The binder covers a patch of strands and loops on a bacterial cupin, a surface that mixes acidic and basic side chains with aromatic rings and loop glycines.

Target sequence: MIHRAKDLKCEIREKMRGGNGKVKIEHFWEAGKDLKAKTRLCAKLTLEPGDSIGFHTHDNEEEVYIITRGEAEAEDNGKTEKLFPGDTILTGGGAGHSIKSVGKEPLEVIAVIHCYQ

Starting antibody Fv: VH: EVQLVQSGAEVKKPGSSVKVSCKASGYDFNYERYSWVRQAPGQGLEWMGEIRPEYGRTYYAQKFQGRVTITADESTSTAYMELSSLRSEDTAVYYCARGENGDQYLAYWGQGTLVTVSS VL: NFMLTQPHSVSESPGKTVTISCTRSSGDIGRTPVQWYQQRPGSAPTTVIYRGNKRPSGVPDRFSGSIDSSSNSASLTISGLKTEDEADYYCQSRDGIPGIRVFGGGTKLTVL

Here is the predicted structure of the unmutated complex.
Amino acid sequence: MIHRAKDLKCEIREKMRGGNGKVKIEHFWEAGKDLKAKTRLCAKLTLEPGDSIGFHTHDNEEEVYIITRGEAEAEDNGKTEKLFPGDTILTGGGAGHSIKSVGKEPLEVIAVIHCYQ
Amino acid sequence: EVQLVQSGAEVKKPGSSVKVSCKASGYDFNYERYSWVRQAPGQGLEWMGEIRPEYGRTYYAQKFQGRVTITADESTSTAYMELSSLRSEDTAVYYCARGENGDQYLAYWGQGTLVTVSS
Amino acid sequence: NFMLTQPHSVSESPGKTVTISCTRSSGDIGRTPVQWYQQRPGSAPTTVIYRGNKRPSGVPDRFSGSIDSSSNSASLTISGLKTEDEADYYCQSRDGIPGIRVFGGGTKLTVL
Repeated sequence: MIHRAKDLKCEIREKMRGGNGKVKIEHFWEAGKDLKAKTRLCAKLTLEPGDSIGFHTHDNEEEVYIITRGEAEAEDNGKTEKLFPGDTILTGGGAGHSIKSVGKEPLEVIAVIHCYQ
Repeated sequence: EVQLVQSGAEVKKPGSSVKVSCKASGYDFNYERYSWVRQAPGQGLEWMGEIRPEYGRTYYAQKFQGRVTITADESTSTAYMELSSLRSEDTAVYYCARGENGDQYLAYWGQGTLVTVSS
Repeated sequence: NFMLTQPHSVSESPGKTVTISCTRSSGDIGRTPVQWYQQRPGSAPTTVIYRGNKRPSGVPDRFSGSIDSSSNSASLTISGLKTEDEADYYCQSRDGIPGIRVFGGGTKLTVL
């Protein structure tokens, strides 16, 4: 199946996980509709400068963030680092993370969540 | 303001089931985690399980696996916990508790529901 | 699959400082967030510390929390003890596989 970028399902989440501002979520494929594997998120996230996703945990699952544009400040299990395009984060098994757009350009992140069961 | 209002006290016979309700106020019902925690008389807190309504996912403590069922009704903003095959040691106060969006602590607690199992 | 061990009871005088320990039997306590709950007699629990060292709004700054990875433990410290601090205190941690919460056995704090 091929899904064109202009046809992606888009949603806006405000104060996502207690974060600042909003997150645009463009679903490459919808869980439970398109995806048959135990993937509950496969999307591009866009955060304007200063916007963030608040700290949260991933239980019985893991999330990959892939930075594709902009600059991020991310907390992963108590450690805070600045991230650039090409950098990745893997968080799961009860660990938590947050991410903030800190550059002048919008932060773009590819996010995938794999459920263990 | 978030409030959790639980159903009233119940007296049950051994071998029966009980279903406790927890009505949440607010429009964020689907984005939060709803835990059930019990406390037997004079004992500590014991986590039973939780549901995340947005994804329909449930998590159960191994001790209760097979006896507990946690459900949610989005249209009424109500979580439910059903415990089957009741025994006298299931006599406890049963709390529902809700997380805060983005936080991992149980920020809001219901008033508790006393379930008494006696013959 | 792990236990959280707390002292059964602690006591201290008003104005003094108390520390309540919470030791995790297996797995790194620093890998998942640790919470502390206060329960006064006849009441539902309330949160005093989350994510190891953070306070919810309205919790006095005399409540503090810490994580010690070398002893695989969390600590709740209450300074300037008040009689209203007399309560049971529970730590809570997670096993992210399969996704469960575990409470410690609880500590009864008596303020003499």

Binder residues are labelled heavy or light, and numbering runs sequentially along each chain, not by an antibody scheme. All structures and binding changes here are computed, not measured in the lab. Each trial makes one swap in the parent sequence, the best design so far.

## Trial 1: light Arg94Val

Could you say whether light Arg94Val is likely to hurt the interaction?

Result: No, it is predicted to help. This CDR-L3 arginine forms a salt bridge with target Asp59, which valine only grazes. Elsewhere, heavy Gly102 gains a backbone hydrogen bond with target Thr57, and heavy Tyr31 gains one to target Arg17. The smaller residue may let the heavy chain settle closer. The swap joins the parent sequence.

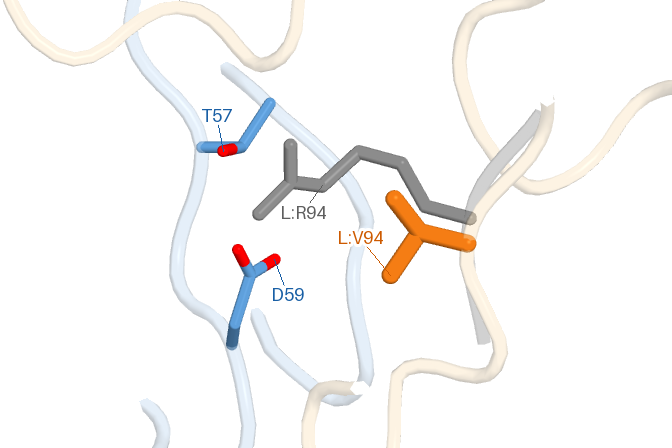
Light Arg94Val, with the old side chain gray, the new one orange, and target Thr57 and Asp59 blue. Dashes in these pictures mark polar contacts in a single prediction; some don't hold up in repeat predictions, and the text doesn't count them.

## Trial 2: heavy Gln104Ser

Does heavy Gln104Ser raise, lower or preserve predicted binding?

Result: It raises it. In CDR-H3, glutamine rests against target Thr57 and hydrogen-bonds to target Asp59 and the Gly94 backbone. Serine merely brushes Thr57, and two other hydrogen bonds to that target residue disappear. These losses do not explain the gain, though a small residue may ease crowding. The swap is carried forward.

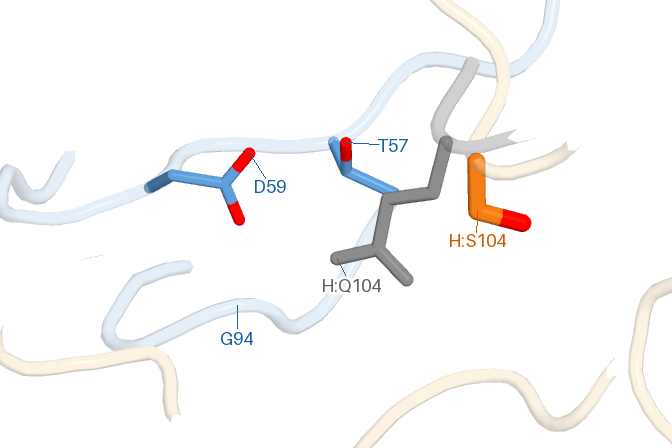
Heavy Gln104Ser beside target Thr57, Asp59 and Gly94.

## Trial 3: heavy Gly102Ser

Is modelled binding impaired by heavy Gly102Ser?

Result: Yes, severely. This CDR-H3 glycine bonds backbone to backbone with target Thr57. Serine loses that bond and scarcely reaches target Arg17, while heavy Asp103 leaves target Phe55. The loop may need a shape or closeness that glycine allows.

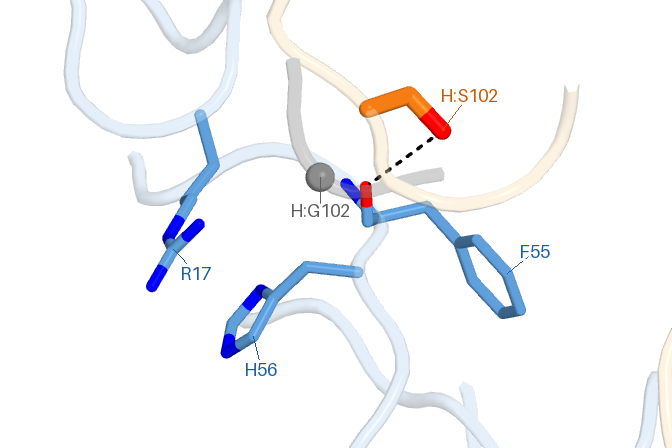
Heavy Gly102Ser with target Arg17, Phe55 and His56.

## Trial 4: heavy Asn101Tyr

Might heavy Asn101Tyr make this a weaker binder in the prediction?

Result: Yes, it is predicted to be weaker. This CDR-H3 asparagine lies against target Arg17 and Gly18 and hydrogen-bonds to the latter's backbone. Tyrosine keeps the packing without the bond, and its ring may fit less well.

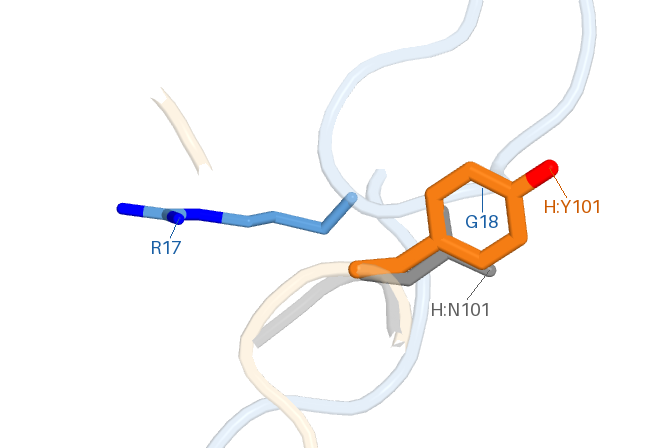
Heavy Asn101Tyr beside target Arg17 and Gly18.

## Trial 5: light Arg51Leu

Which tag fits light Arg51Leu: better, worse or tie?

Result: Worse, by a large computed margin. The CDR-L2 arginine leans on target Phe55 and forms a salt bridge with target Glu75. Leucine still meets the ring but cannot pair with the acid, and several heavy-chain contacts rearrange. Nonpolar contact alone seems insufficient here.

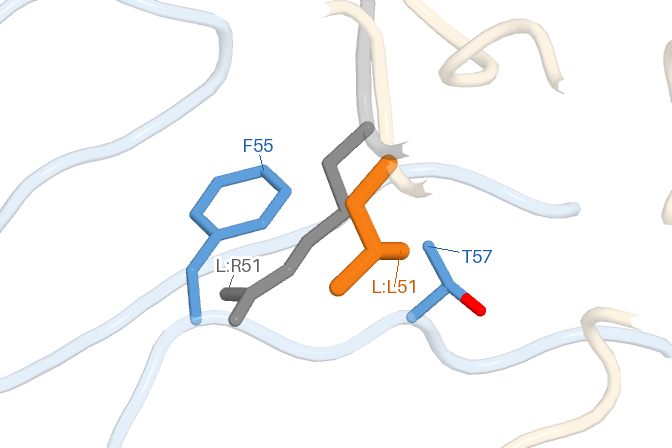
Light Arg51Leu near target Phe55 and Thr57, with the old binder laid onto the new pose.

## Trial 6: heavy Asn101Gln

Assume heavy Asn101Gln is introduced. Is binding predicted to drop?

Result: Yes, it is predicted to drop. Glutamine stays against target Arg17 but loses both packing and hydrogen bond at target Gly18, and heavy Asp103 comes off target Phe55. The same amide sits one carbon farther out, which suggests that length matters.

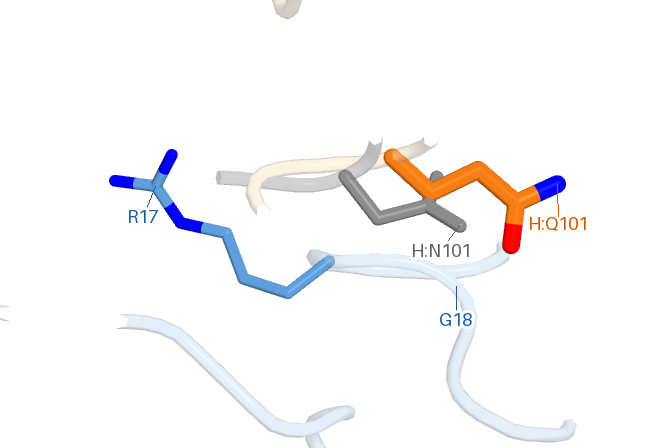
Heavy Asn101Gln with target Arg17 and Gly18.

## Trial 7: light Gly99Thr

Is light Gly99Thr likely to hurt the interaction?

Result: Yes, it is expected to. The CDR-L3 glycine only skims target Asp59 and Asn60, whereas threonine presses against Asp59. Other contacts form too, but heavy Arg57 loses its bond to the target Asn60 backbone, and heavy Arg52 nears the like-charged target Arg17. Those costs may outweigh the added packing.

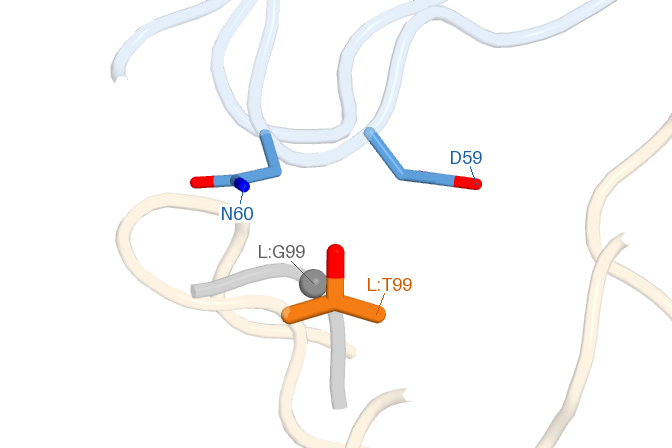
Light Gly99Thr beside target Asp59 and Asn60.

## Trial 8: heavy Asn101Gly

Does heavy Asn101Gly raise, lower or preserve computed binding?

Result: It lowers it sharply. Asparagine's packing and hydrogen bond give way to faint contact with target Arg17, Gly18 and Phe55. Removing the side chain probably leaves a gap and may loosen the loop.

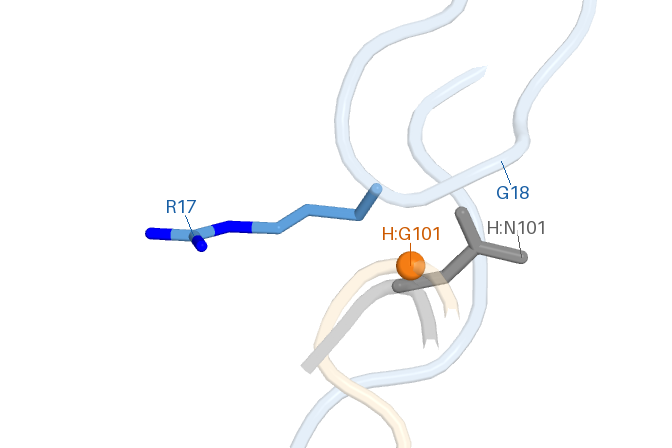
Heavy Asn101Gly near target Arg17 and Gly18.

## Trial 9: heavy Asp103Gly

Is predicted binding impaired by heavy Asp103Gly?

Result: Yes, it is impaired. This CDR-H3 aspartate sits against target Phe55, while glycine only grazes target Thr57. New hydrogen bonds from heavy Arg33 to target Thr57 and heavy Tyr55 to target Arg17 apparently fail to compensate.

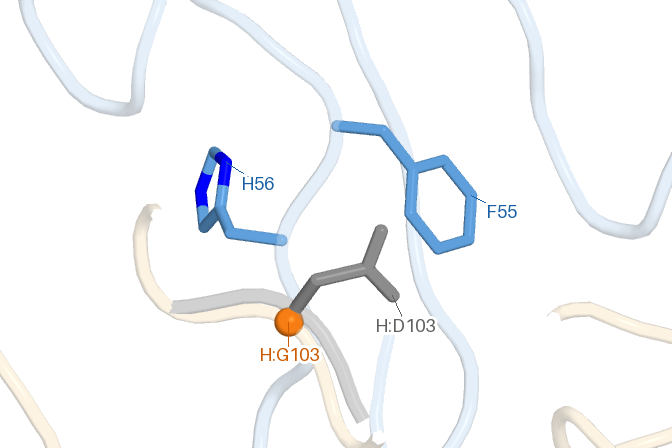
Heavy Asp103Gly with target Phe55 and His56.

## Trial 10: light Gly30Asp

Would light Gly30Asp be expected to make this a weaker binder?

Result: Not weaker, just about equivalent in the prediction. The CDR-L1 glycine hardly meets target Asn77, and aspartate makes a backbone hydrogen bond to it. That bond needs no particular side chain, so the acid may add little. The parent sequence keeps glycine.

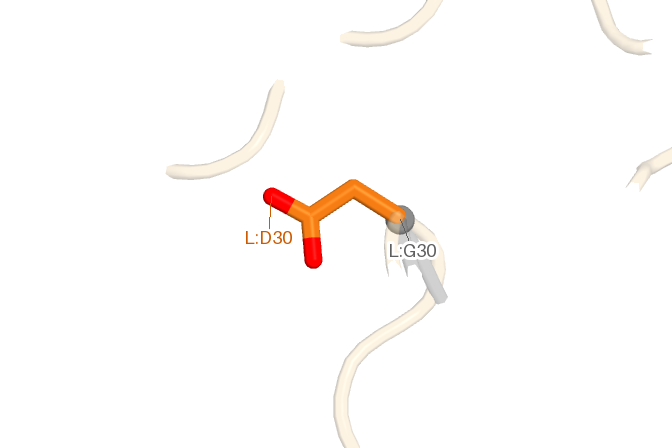
Light Gly30Asp, with no target residue close enough to be drawn.

## Trial 11: light Gly96Thr

Is light Gly96Thr better, worse or a tie?

Result: Roughly a tie, as computed. This CDR-L3 position trades a backbone hydrogen bond with target Asn60 for packing against target Gly93. Heavy Arg57 loses its links to target Asn60 and Glu61, but moves away from target Arg40 and bonds to the target Gln117 backbone. The changes may balance out, and the swap is not kept.

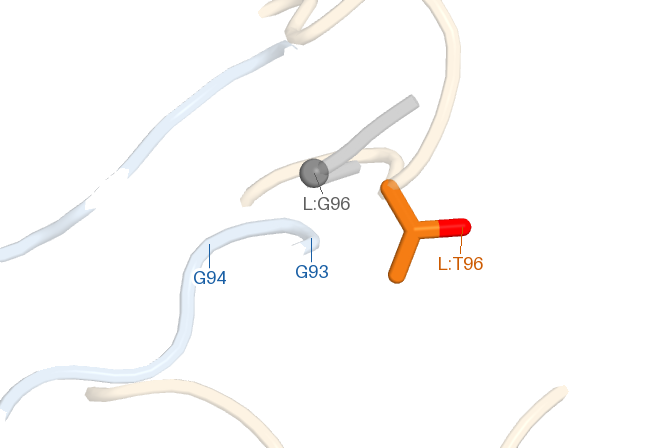
Light Gly96Thr beside target Gly93 and Gly94.

## Trial 12: light Gly30Gln

Suppose light Gly30Gln is introduced. Is binding predicted to drop?

Result: No, it is predicted to stay about level. Like aspartate, glutamine turns a glancing contact with target Asn77 into a backbone hydrogen bond, while heavy Arg57 loses its bond to target Asn60. The position seems tolerant, and the parent sequence is unchanged.

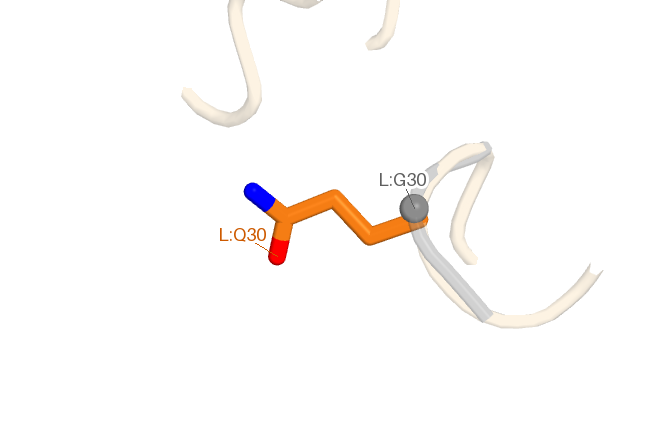
Light Gly30Gln, with no target residue near enough to show.

## Trial 13: light Gly96Ala

Could you say whether light Gly96Ala is likely to hurt the interaction?

Result: Yes, it is predicted to hurt. Alanine gives up the backbone bond with target Asn60 and rests on target Gly93, with the same shifts elsewhere as threonine. The contacts do not explain why the two fare differently.

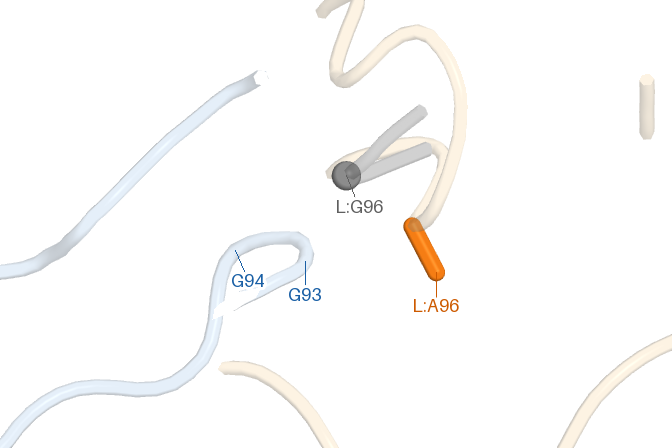
Light Gly96Ala with target Gly93 and Gly94.

## Trial 14: light Arg51Val

Does light Arg51Val raise, lower or preserve modelled binding?

Result: It lowers it greatly. Arginine engages target Phe55 and Glu75, but the valine variant cannot be placed reliably on the target, so its contacts are unknown. As with leucine, losing the long, charged side chain is a plausible cause.

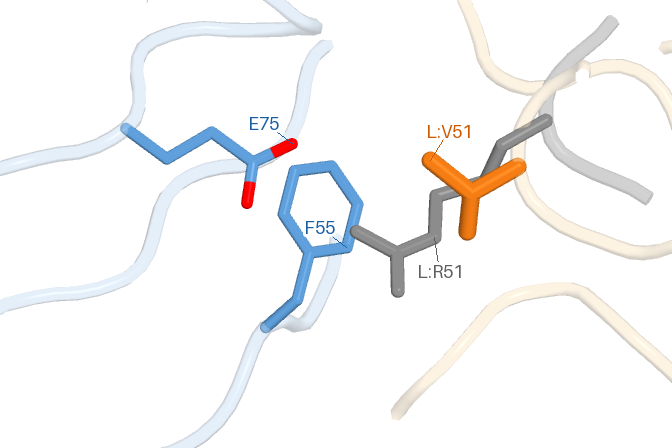
Light Arg51Val with target Phe55 and Glu75.

## Trial 15: heavy Asp103Ile

Is computed binding impaired by heavy Asp103Ile?

Result: Yes, badly. Isoleucine touches target Phe55 as aspartate does, but CDR-H2 contacts rearrange, with heavy Arg52 taking over the salt bridge to target Glu61 from heavy Arg57. Taken with the glycine result, this suggests that aspartate's charge or shape matters beyond its packing.

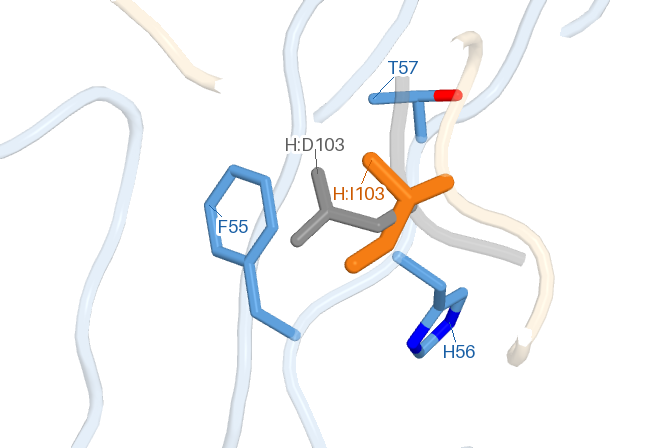
Heavy Asp103Ile beside target Phe55, His56 and Thr57.

## Trial 16: heavy Tyr55Glu

Might heavy Tyr55Glu make this a weaker binder in the prediction?

Result: Not weaker; it is predicted to be stronger. The CDR-H2 tyrosine packs against and hydrogen-bonds to target Arg40, whereas glutamate sits near the like-charged target Glu61, which hardly explains a gain. The benefit may lie elsewhere: heavy Arg33 and Arg57 gain bonds to the target backbone at Thr57 and Asp59, respectively. Target Asp59 also escapes the like charge of heavy Glu50, though it loses its salt bridge with heavy Arg33. The swap joins the parent sequence.

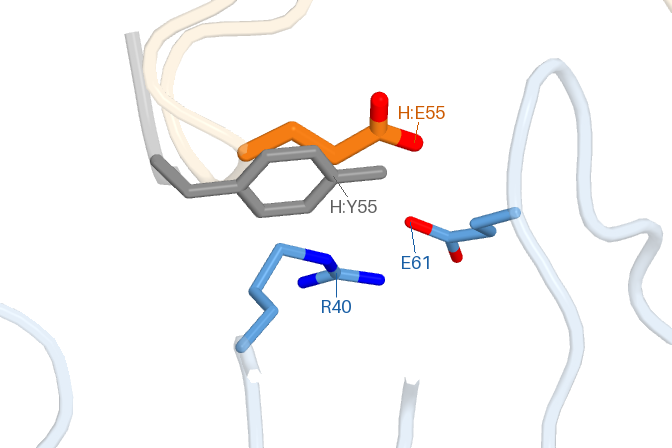
Heavy Tyr55Glu with target Arg40 and Glu61.

## Trial 17: heavy Asn101Phe

Which tag fits heavy Asn101Phe: better, worse or tie?

Result: Worse, as modelled. Both residues lie against target Arg17 and Gly18, and heavy Arg33 even regains its salt bridge with target Asp59. In this parent sequence asparagine has no hydrogen bond to target Gly18 to lose, so the contacts leave the drop unexplained. A need for asparagine's size and shape would fit all four swaps here.

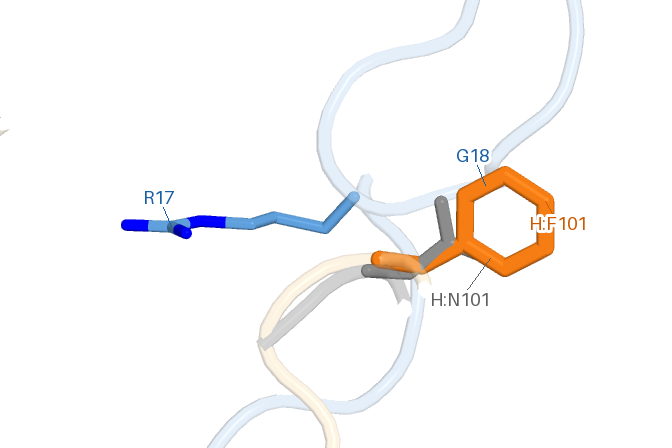
Heavy Asn101Phe beside target Arg17 and Gly18.

## What the predictions favor

The best design combines light Arg94Val, heavy Gln104Ser and heavy Tyr55Glu. Its predicted binding is far better than that of the start, and its interface is modelled with confidence.

Final sequence: VH: EVQLVQSGAEVKKPGSSVKVSCKASGYDFNYERYSWVRQAPGQGLEWMGEIRPEEGRTYYAQKFQGRVTITADESTSTAYMELSSLRSEDTAVYYCARGENGDSYLAYWGQGTLVTVSS VL: NFMLTQPHSVSESPGKTVTISCTRSSGDIGRTPVQWYQQRPGSAPTTVIYRGNKRPSGVPDRFSGSIDSSSNSASLTISGLKTEDEADYYCQSVDGIPGIRVFGGGTKLTVL

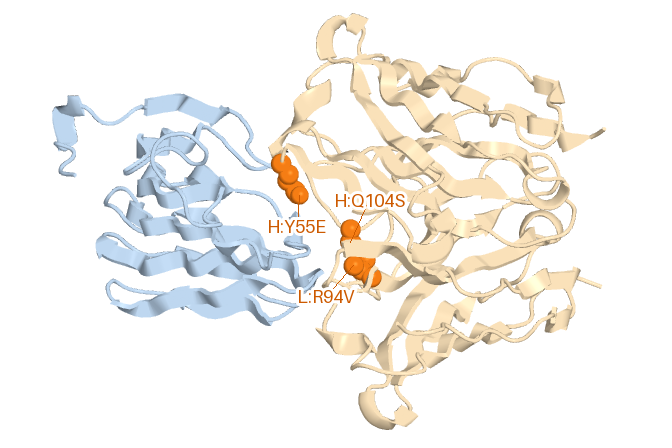
The final complex, with the target pale blue, the binder pale orange, and side chains that differ from the start as orange spheres.

The predictions favor a closely fitted CDR-H3: a compact amide at heavy Asn101 against target Arg17 and Gly18, heavy Gly102 for backbone pairing with target Thr57, and a short acid at heavy Asp103 against target Phe55. They also favor the long, positive light Arg51, which reaches both target Phe55 and Glu75.

Around this core, salt bridges join heavy Glu54 to target Arg13 and Arg17, heavy Arg52 to target Asp59, and heavy Arg57 to target Glu61, although no swap tests these binder residues. Smaller side chains are preferred at light Val94 and heavy Ser104, and glutamate over tyrosine at heavy position 55. Light Gly30 tolerates aspartate or glutamine, and light Gly96 tolerates threonine but not alanine.

The predictions disfavor aliphatic replacements for light Arg51, resizing heavy Asn101, glycine or isoleucine in place of heavy Asp103, and added side chains at heavy Gly102 or light Gly99. They also caution against judging a residue by its own contacts alone, since every retained swap gives up a direct salt bridge or hydrogen bond.